A binding site made mostly of loops, with oily side chains set among glycines, gives a partner little firm shape to hold. A binder must cover the nonpolar groups without stranding the polar backbone between them. Here the site belongs to PraB, the Pseudomonas protein activator of alkane oxidation, and the partner is an 83-residue minibinder.

Target sequence: MKSFKTLVSLSALVVCMGAASMANAYSFNPKVTGGTPFSGTGTLVAKSPTSNNLNVTCSLSVTGSIDAAGNASILTAATTGGGLCALPTITGLPWPVVPTGLSTVRVDNVGYNLPAVFPFPKSTCGLTSINGSFTPGASASLGFTNQALAGSCTITSLTITTSGATITITNP

Starting binder: MLKKIKKKLKEFFKKMSKKREEKIEKLLEKAYKKKELEVEEEELDGKEFLFLKVGGRPALVVPIDDEEEAAKTFVNFLKRVNN

Here is the predicted structure of the unmutated complex.
């Protein structure tokens, strides 16, 4: 009885994950042999234990690519700005960027760490999936609001505007 | 650099007692001999903070909404650096 329920749960999880992969037929363009690089800039507003749960506003730079099958990833990410913005170490890279609809996106494995800054403790944020909006175009953009991360961290607002490619999402 | 740090602290802690100021200056002078220290002010979420950098990295964040608590935090941190 317990083993049967456990097997059904594991099988259902596997089927759901497999079905999600097959049902998630949305993909990015362009689809070019050798891949399509892009870069992005934006603004990150985030809280953590290290900021005493106060919002810190940083500039963000990213690079990424879209492969020949239309799978996107963020490959590098860095914050700049004053104060605490120099401290984060970005973790979980590369971050898969998964289209979840024609105007929606999920970024997986999002994370970053901050060392302790007296009197506040270190922060280990993520790894967590975040969900947001997508606007296609030559300056395609991603937008995220109030995304909770593991480690008592919050992305209050994250915007990324891309360049280097015209990026769109294709229907299944 | 130490003179610049002392000036910045006096600008930030205007209501601090002379006794407390002297204590901070003594601790700061001792810490400055051991470590590269810099002071930077920043605004976070509409609140003003004083950052003390050690070796080029932020190591202390002092919120300046209560000068007595901020000065106490500064003293406690400098004691740790000196020990």
């Amino acid at each position: 009885m317990k083993s049967f329920k456990t097997l059904v749960s594991l099988s259902a999880l596997v089927v759901c994950m497999g079905a999600a992969s097959m049902a998630n037929a949305y993909s990015f363009n362009p689809k070019v042999t050798g891949g399509t690089p892009f870069s992005g800039t934006g603004t990150l507003v985030a809280k953590s234990p290290t900021s005493n749960n106060l919002n810190v506003t940083c500039s963000l730079s990213v690079t990424g690519s879209i492969d020949a099958a239309g799978n996107a990833s963020i490959l590098t990410a860095a914050t700049t700005g004053g104060g605490l913005c120099a401290l984060p170490t970005i973790t979980g890279l590369p971050w898969p960027v998964v289209p979840t609809g024609l105007s929606t996106v999920r970024v997986d494995n999002v994370g970053y760490n901050l060392p302790a800054v007296f009197p506040f403790p270190k922060s280990t944020c993520g790894l967590t999936s975040i969900n947001g909006s997508f606007t296609p175009g030559a300056s395609a953009s991603l937008g995220f609001t109030n995304q909770a991360l593991a480690g008592s961290c919050t992305i209050t607002s994250l915007t990324i505007t891309t360049s280097g490619a015209t990026i769109t999402i294709t229907n299944p | 650099m130490l003179k610049k740090i002392k000036k910045k602290l006096k600008e930030f802690f205007k209501k601090m007692s002379k006794k407390r100021e002297e204590k901070i200056e003594k601790l700061l002078e001792k810490a400055y001999k051991k470590k590269e220290l810099e002071v930077e002010e920043e605004e976070l979420d509409g609140k003003e903070f004083l950052f003390l950098k050690v070796g080029g990295r932020p190591a202390l964040v002092v919120p300046i909404d209560d000068e007595e608590e901020a000065a106490k935090t500064f003293v406690n941190f400098l004691k740790r650096v000196n020990n």

All structures and effects on binding described here come from prediction, with no laboratory test behind them. Mutations are always in the binder, and the residues they touch are the target's. Each mutant is compared with the parent sequence, the best design up to that point.

The first mutant has lysine in place of Asp45, a loop residue that lies against target Leu54 and Asn55 and hydrogen-bonds to the latter's backbone. It also has tryptophan in place of Arg57, which grazes Leu87 and Pro115. From what the model says, the pair likely diminishes binding. No reliable pose emerges, and either mutation could be responsible.

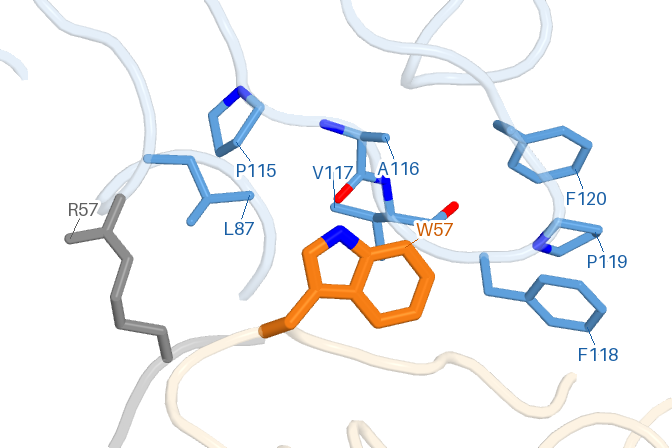
Tryptophan in place of Arg57, overlaid on the parent's pose near target Leu87 and Pro115, with the old side chain gray, the new one orange and the target blue. Dashes in these pictures mark polar contacts in a single prediction; the description keeps to bonds found in a majority of the models.

Next comes leucine in place of Phe51, a second-strand residue resting on target Gly83 and Leu84, with asparagine in place of the binder's Gly55, which has no stable contact. What these do, in the prediction, is boost binding, and both are kept. Leu51 touches only Gly83, and the new asparagine stays off the target, so the contacts do not explain the gain.

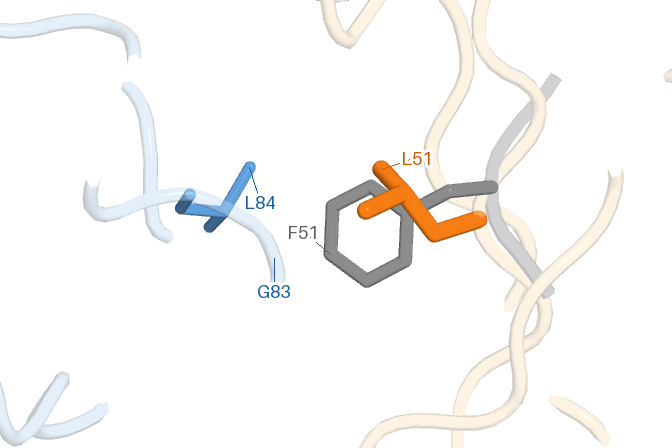
Leucine in place of Phe51, beside target Gly83 and Leu84.

Tryptophan in place of Asp45, which now makes a further hydrogen bond to target Asn55, is paired with tyrosine in place of Ala59, whose backbone bonds to that of Phe118. Introduced into this binder, they are a large predicted setback. The model cannot place the binder convincingly; either ring might crowd a hydrogen-bonding site.

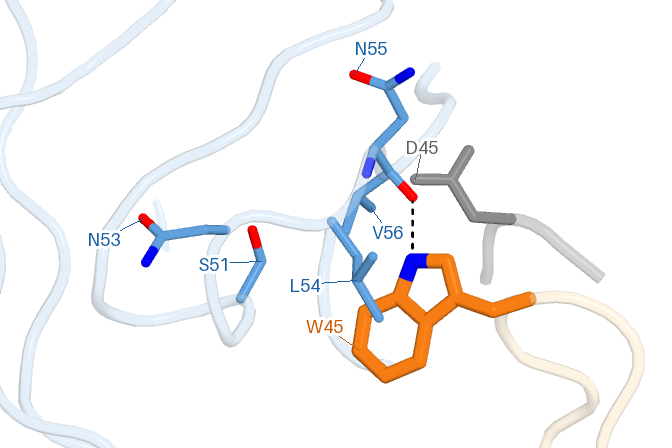
Tryptophan in place of Asp45, near target Leu54 and Asn55.

Another mutant carries phenylalanine in place of Glu42, which hydrogen-bonds to the backbone of target Gly83, and serine in place of Phe77, which leans on Phe118 from the third helix. Given these mutations, it is expected to fall far short of the parent sequence. Its pose is uncertain, perhaps because a polar contact and an aromatic one are removed together.

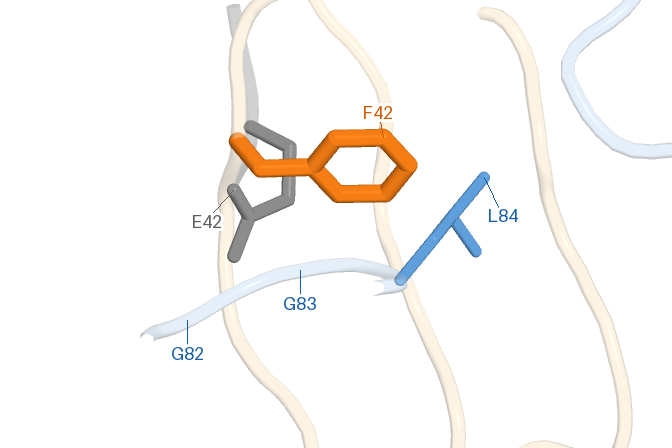
Phenylalanine in place of Glu42, near target Gly82, Gly83 and Leu84.

On the third strand, aspartate goes in place of Arg57, which skims target Pro115, and phenylalanine in place of Pro58, which sits against Leu87. By the model's account, this likely weakens binding. No dependable arrangement appears, so the effects of reversing the charge and losing the rigid proline cannot be separated.

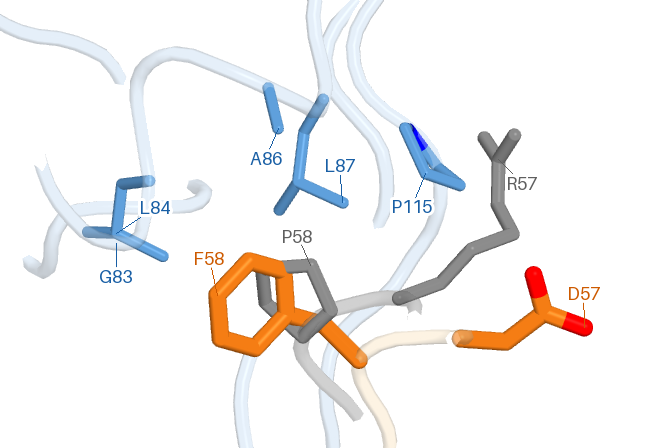
Aspartate and phenylalanine in place of Arg57 and Pro58, near target Leu87 and Pro115.

Now consider arginine in place of Ala59, the backbone partner of target Phe118. Its computed effect, basically, is to strengthen binding, and it joins the parent sequence. The backbone bond persists, as it can with most side chains, while binder Val61 loses touch with Phe120. Nothing in these contacts accounts for the improvement.

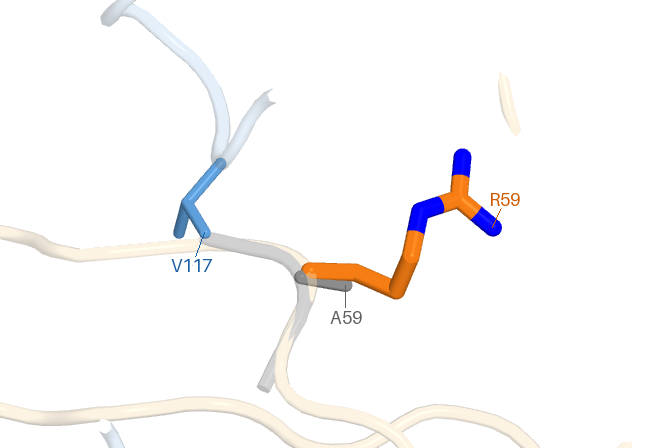
Arginine in place of Ala59, beside target Val117.

Tyrosine in place of Glu40, which brushes target Gly83, comes with phenylalanine in place of Arg80, a helix residue lying on Phe118. In this binder, the combination is a major setback for predicted binding. Neither ring finds a lasting contact, a reminder that nonpolar surface helps only where it meets a partner.

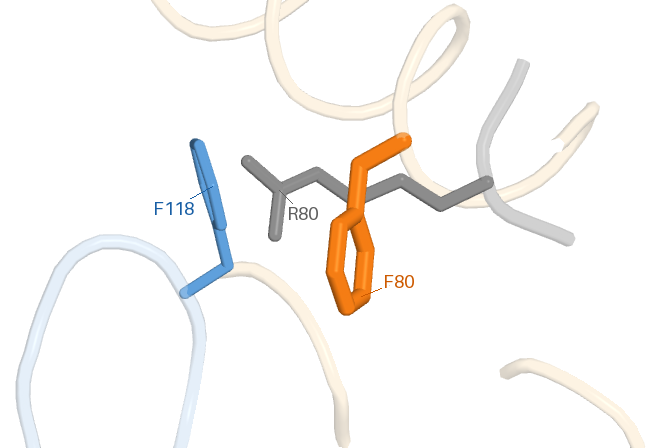
Phenylalanine in place of Arg80, near target Phe118.

The next mutation is alanine in place of Leu60, a third-strand neighbor of target Phe118. The mutant is expected to roughly equal the parent sequence, which is retained. Alanine still reaches Phe118, suggesting that leucine's length is dispensable. Elsewhere, binder Val61 regains Phe120 and binder Glu42 loses its bond to Gly83.

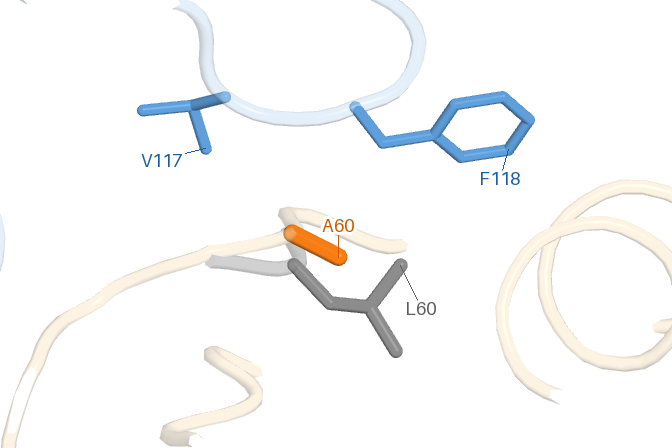
Alanine in place of Leu60, beside target Val117 and Phe118.

Tyrosine in place of Lys35 alters a loop position with no persistent target contact. From what the model says, it likely enhances binding, and it is carried forward. The tyrosine also stays clear of the target, but binder Val61 meets Phe120 again, so any benefit is presumably indirect.

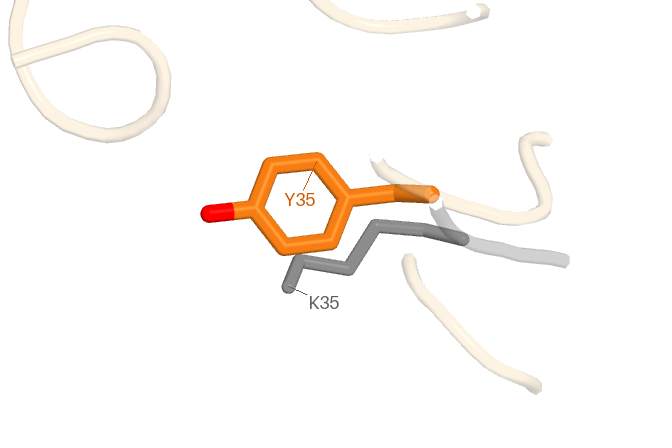
Tyrosine in place of Lys35, with no target residue close enough to draw.

Glutamate in place of Arg80 reverses a charge lying against target Phe118. What this does, as modelled, is leave binding about as it was, and it is not adopted. Glutamate only grazes the ring, which suggests that the arginine's contact contributes little.

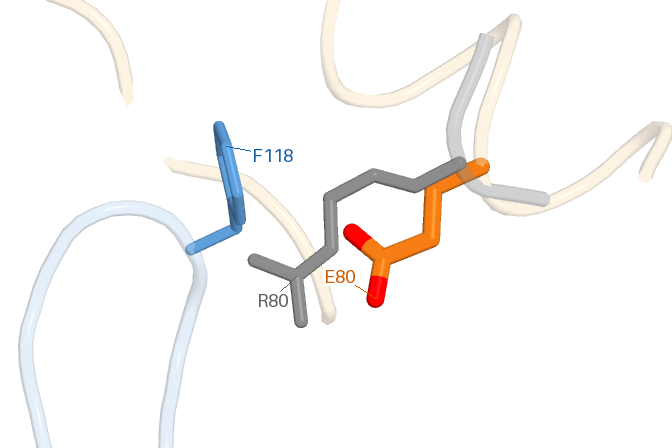
Glutamate in place of Arg80, near target Phe118.

One helical turn away, asparagine goes in place of Phe77, which also rests on target Phe118. Introduced alone, it is a severe predicted setback. Asparagine still touches the ring, but binder Thr73 loses Phe118 and Pro119, and binder Asn76 loses Phe118. Phe77 probably seats the helix against this loop, consistent with the earlier serine mutant.

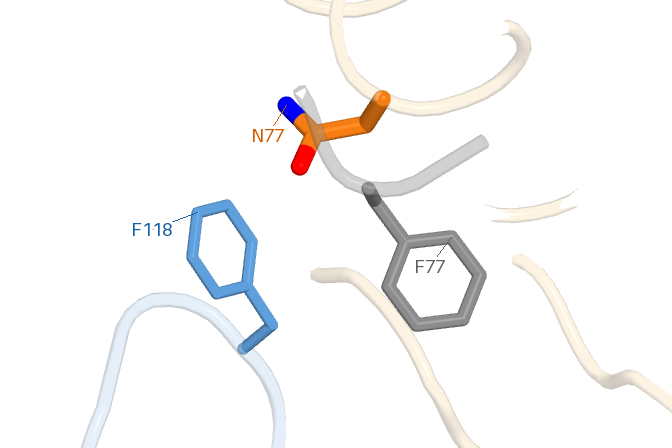
Asparagine in place of Phe77, beside target Phe118.

Tryptophan in place of Asp45, the partner of target Leu54 and Asn55, returns with glutamate in place of Thr73, which contacts Phe118 and Pro119. Given both, the mutant is expected to bind far less well than its parent. No credible pose is found, as with the previous tryptophan here, though glutamate may contribute.

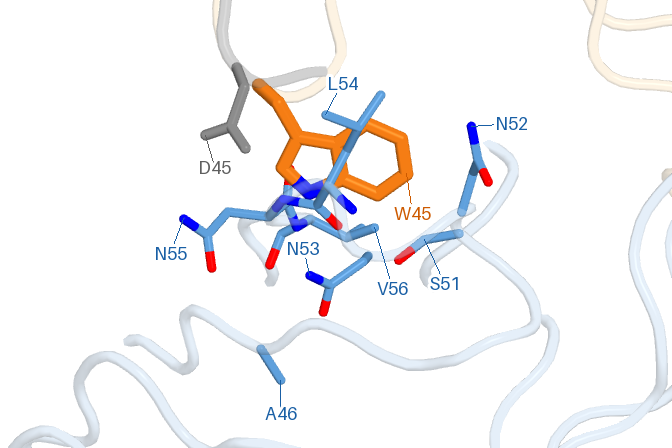
Tryptophan in place of Asp45, overlaid on the parent's pose near target Leu54 and Asn55.

The following mutant has tryptophan in place of Thr73, next to target Phe118 and Pro119, and leucine in place of Asn76, next to Phe118. According to the model, they likely have little effect on binding, and the parent stands. The old contacts survive and Trp73 adds Phe120, so this edge apparently accepts bulk without rewarding it.

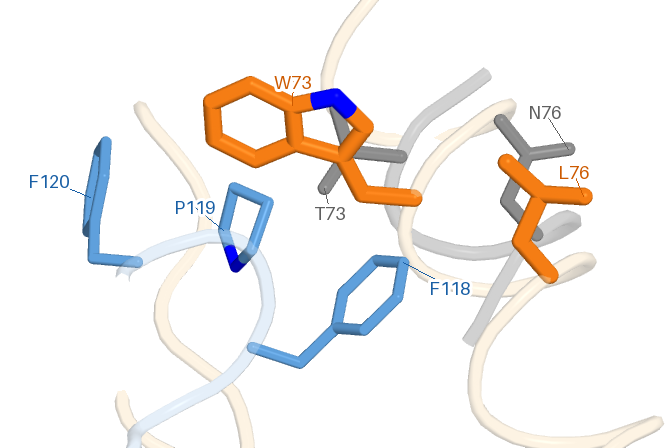
Tryptophan and leucine in place of Thr73 and Asn76, beside target Phe118, Pro119 and Phe120.

Serine in place of Asp45 shortens the residue that touches target Leu54 and bonds twice to Asn55. What it does, in the calculation, is reduce binding. Serine keeps Leu54 and the bond to Asn55's backbone, but loses the other bond and the packing against Asn55. Aspartate's reach and paired oxygens plausibly suit this spot, which fits the lysine and tryptophan mutants too.

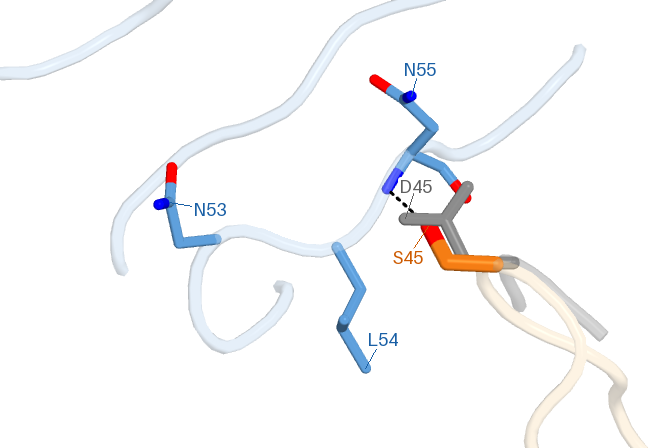
Serine in place of Asp45, beside target Leu54 and Asn55.

Asparagine in place of Glu42, now only skirting target Gly82, Gly83 and Leu84, accompanies tyrosine in place of Leu60, beside Phe118. Together they are a large setback for modelled binding. The binder has no well-defined placement. Tyrosine may be too bulky where alanine fits, but the asparagine could equally be at fault.

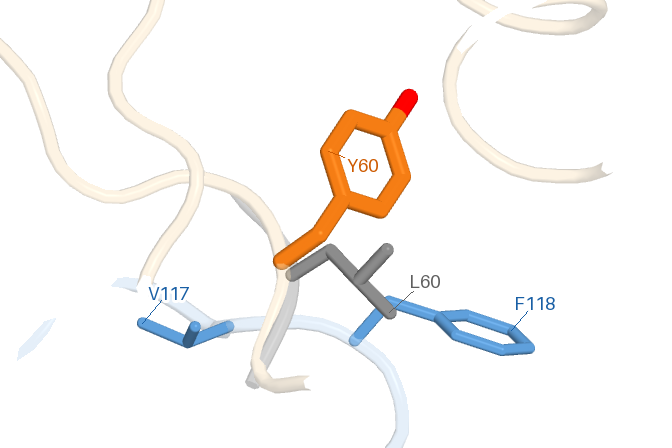
Tyrosine in place of Leu60, near target Val117 and Phe118.

Leucine goes in place of Val61, which touches target Val117 and Phe120 and shares a backbone bond with Phe118, and lysine in place of Asn76, which touches Phe118. Given these mutations, the mutant is expected to surpass the parent sequence, and it becomes the new parent. Leu61 keeps the bond and Phe120 but leaves Val117, Lys76 lies on Phe118, and binder Leu44 loses Leu84. Lysine's methylene chain may cover the ring well, though neither mutation can be credited alone.

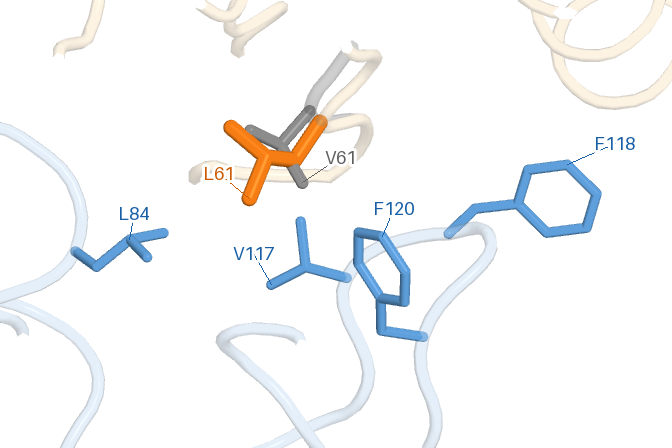
Leucine in place of Val61, among target Leu84, Val117, Phe118 and Phe120.

Phenylalanine in place of Arg57, currently off the target, is combined with tryptophan in place of Leu61, which contacts Phe120 and the backbone of Phe118. From what the model says, this likely diminishes binding greatly. Phe57 finds no steady partner. Trp61 adds Leu84 and Val117, and binder Pro63 reaches Phe120, but binder Leu44 and Asp45 lose Leu54, and Asp45 loses its bond to Asn55's backbone. The large ring may lever the binder away from that loop.

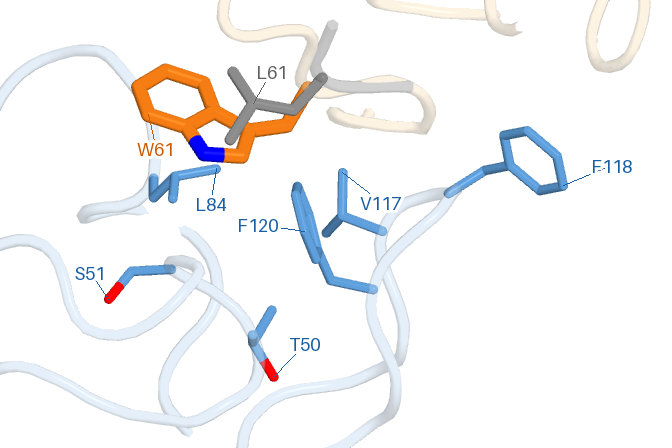
Tryptophan in place of Leu61, among target Leu84, Val117, Phe118 and Phe120.

Lysine in place of Glu69, a helix residue without a stable contact, comes with glutamate in place of Arg80, against target Phe118. What they do, basically, is leave predicted binding about unchanged, and neither is kept. Lys69 stays off the target and Glu80 again just brushes Phe118, so these charges seem to matter little.

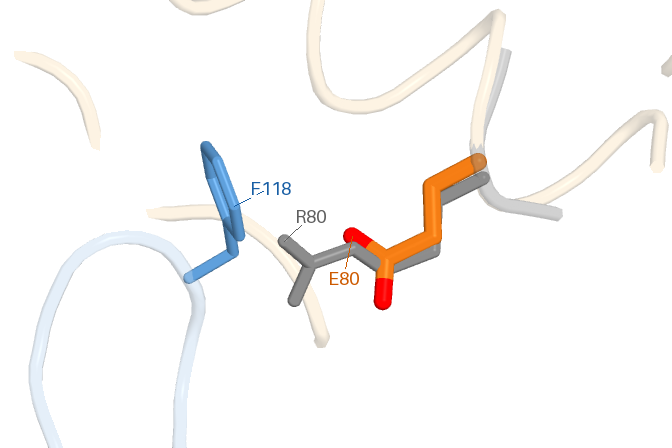
Glutamate in place of Arg80, near target Phe118.

The best design therefore carries Tyr35, Leu51, Asn55, Arg59, Leu61 and Lys76. It has a confidently modelled interface and is predicted to bind far better than the starting binder.

Final binder: MLKKIKKKLKEFFKKMSKKREEKIEKLLEKAYKKYELEVEEEELDGKEFLLLKVNGRPRLLVPIDDEEEAAKTFVKFLKRVNN

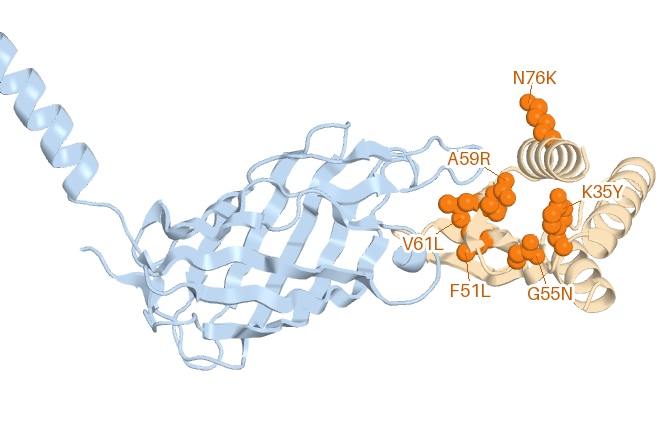
The final complex, with the target pale blue, the binder pale orange and the mutated side chains as orange spheres.

The predictions favor a binder that holds two target loops at once. At target Phe118, they favor backbone hydrogen bonds from binder positions 59 and 61 and an aromatic Phe77 against the ring, flanked by more tolerant positions 60, 73, 76 and 80. Arginine suits position 59, and a medium aliphatic side chain suits 61. At target Leu54 and Asn55, they favor Asp45 for hydrogen bonding, with nonpolar Leu44 and Phe49 alongside. Between the loops, binder Leu51 and Pro58 cover target Gly83 and Leu87.

The clearest things to avoid are replacing Asp45 and putting a small polar residue at 77. Aromatic rings at binder positions 40, 42, 57 through 61 and 80 also fare poorly in the predictions, though only ever in paired mutations. Extra contact near one loop appears to be worth little if it pulls the binder off the other.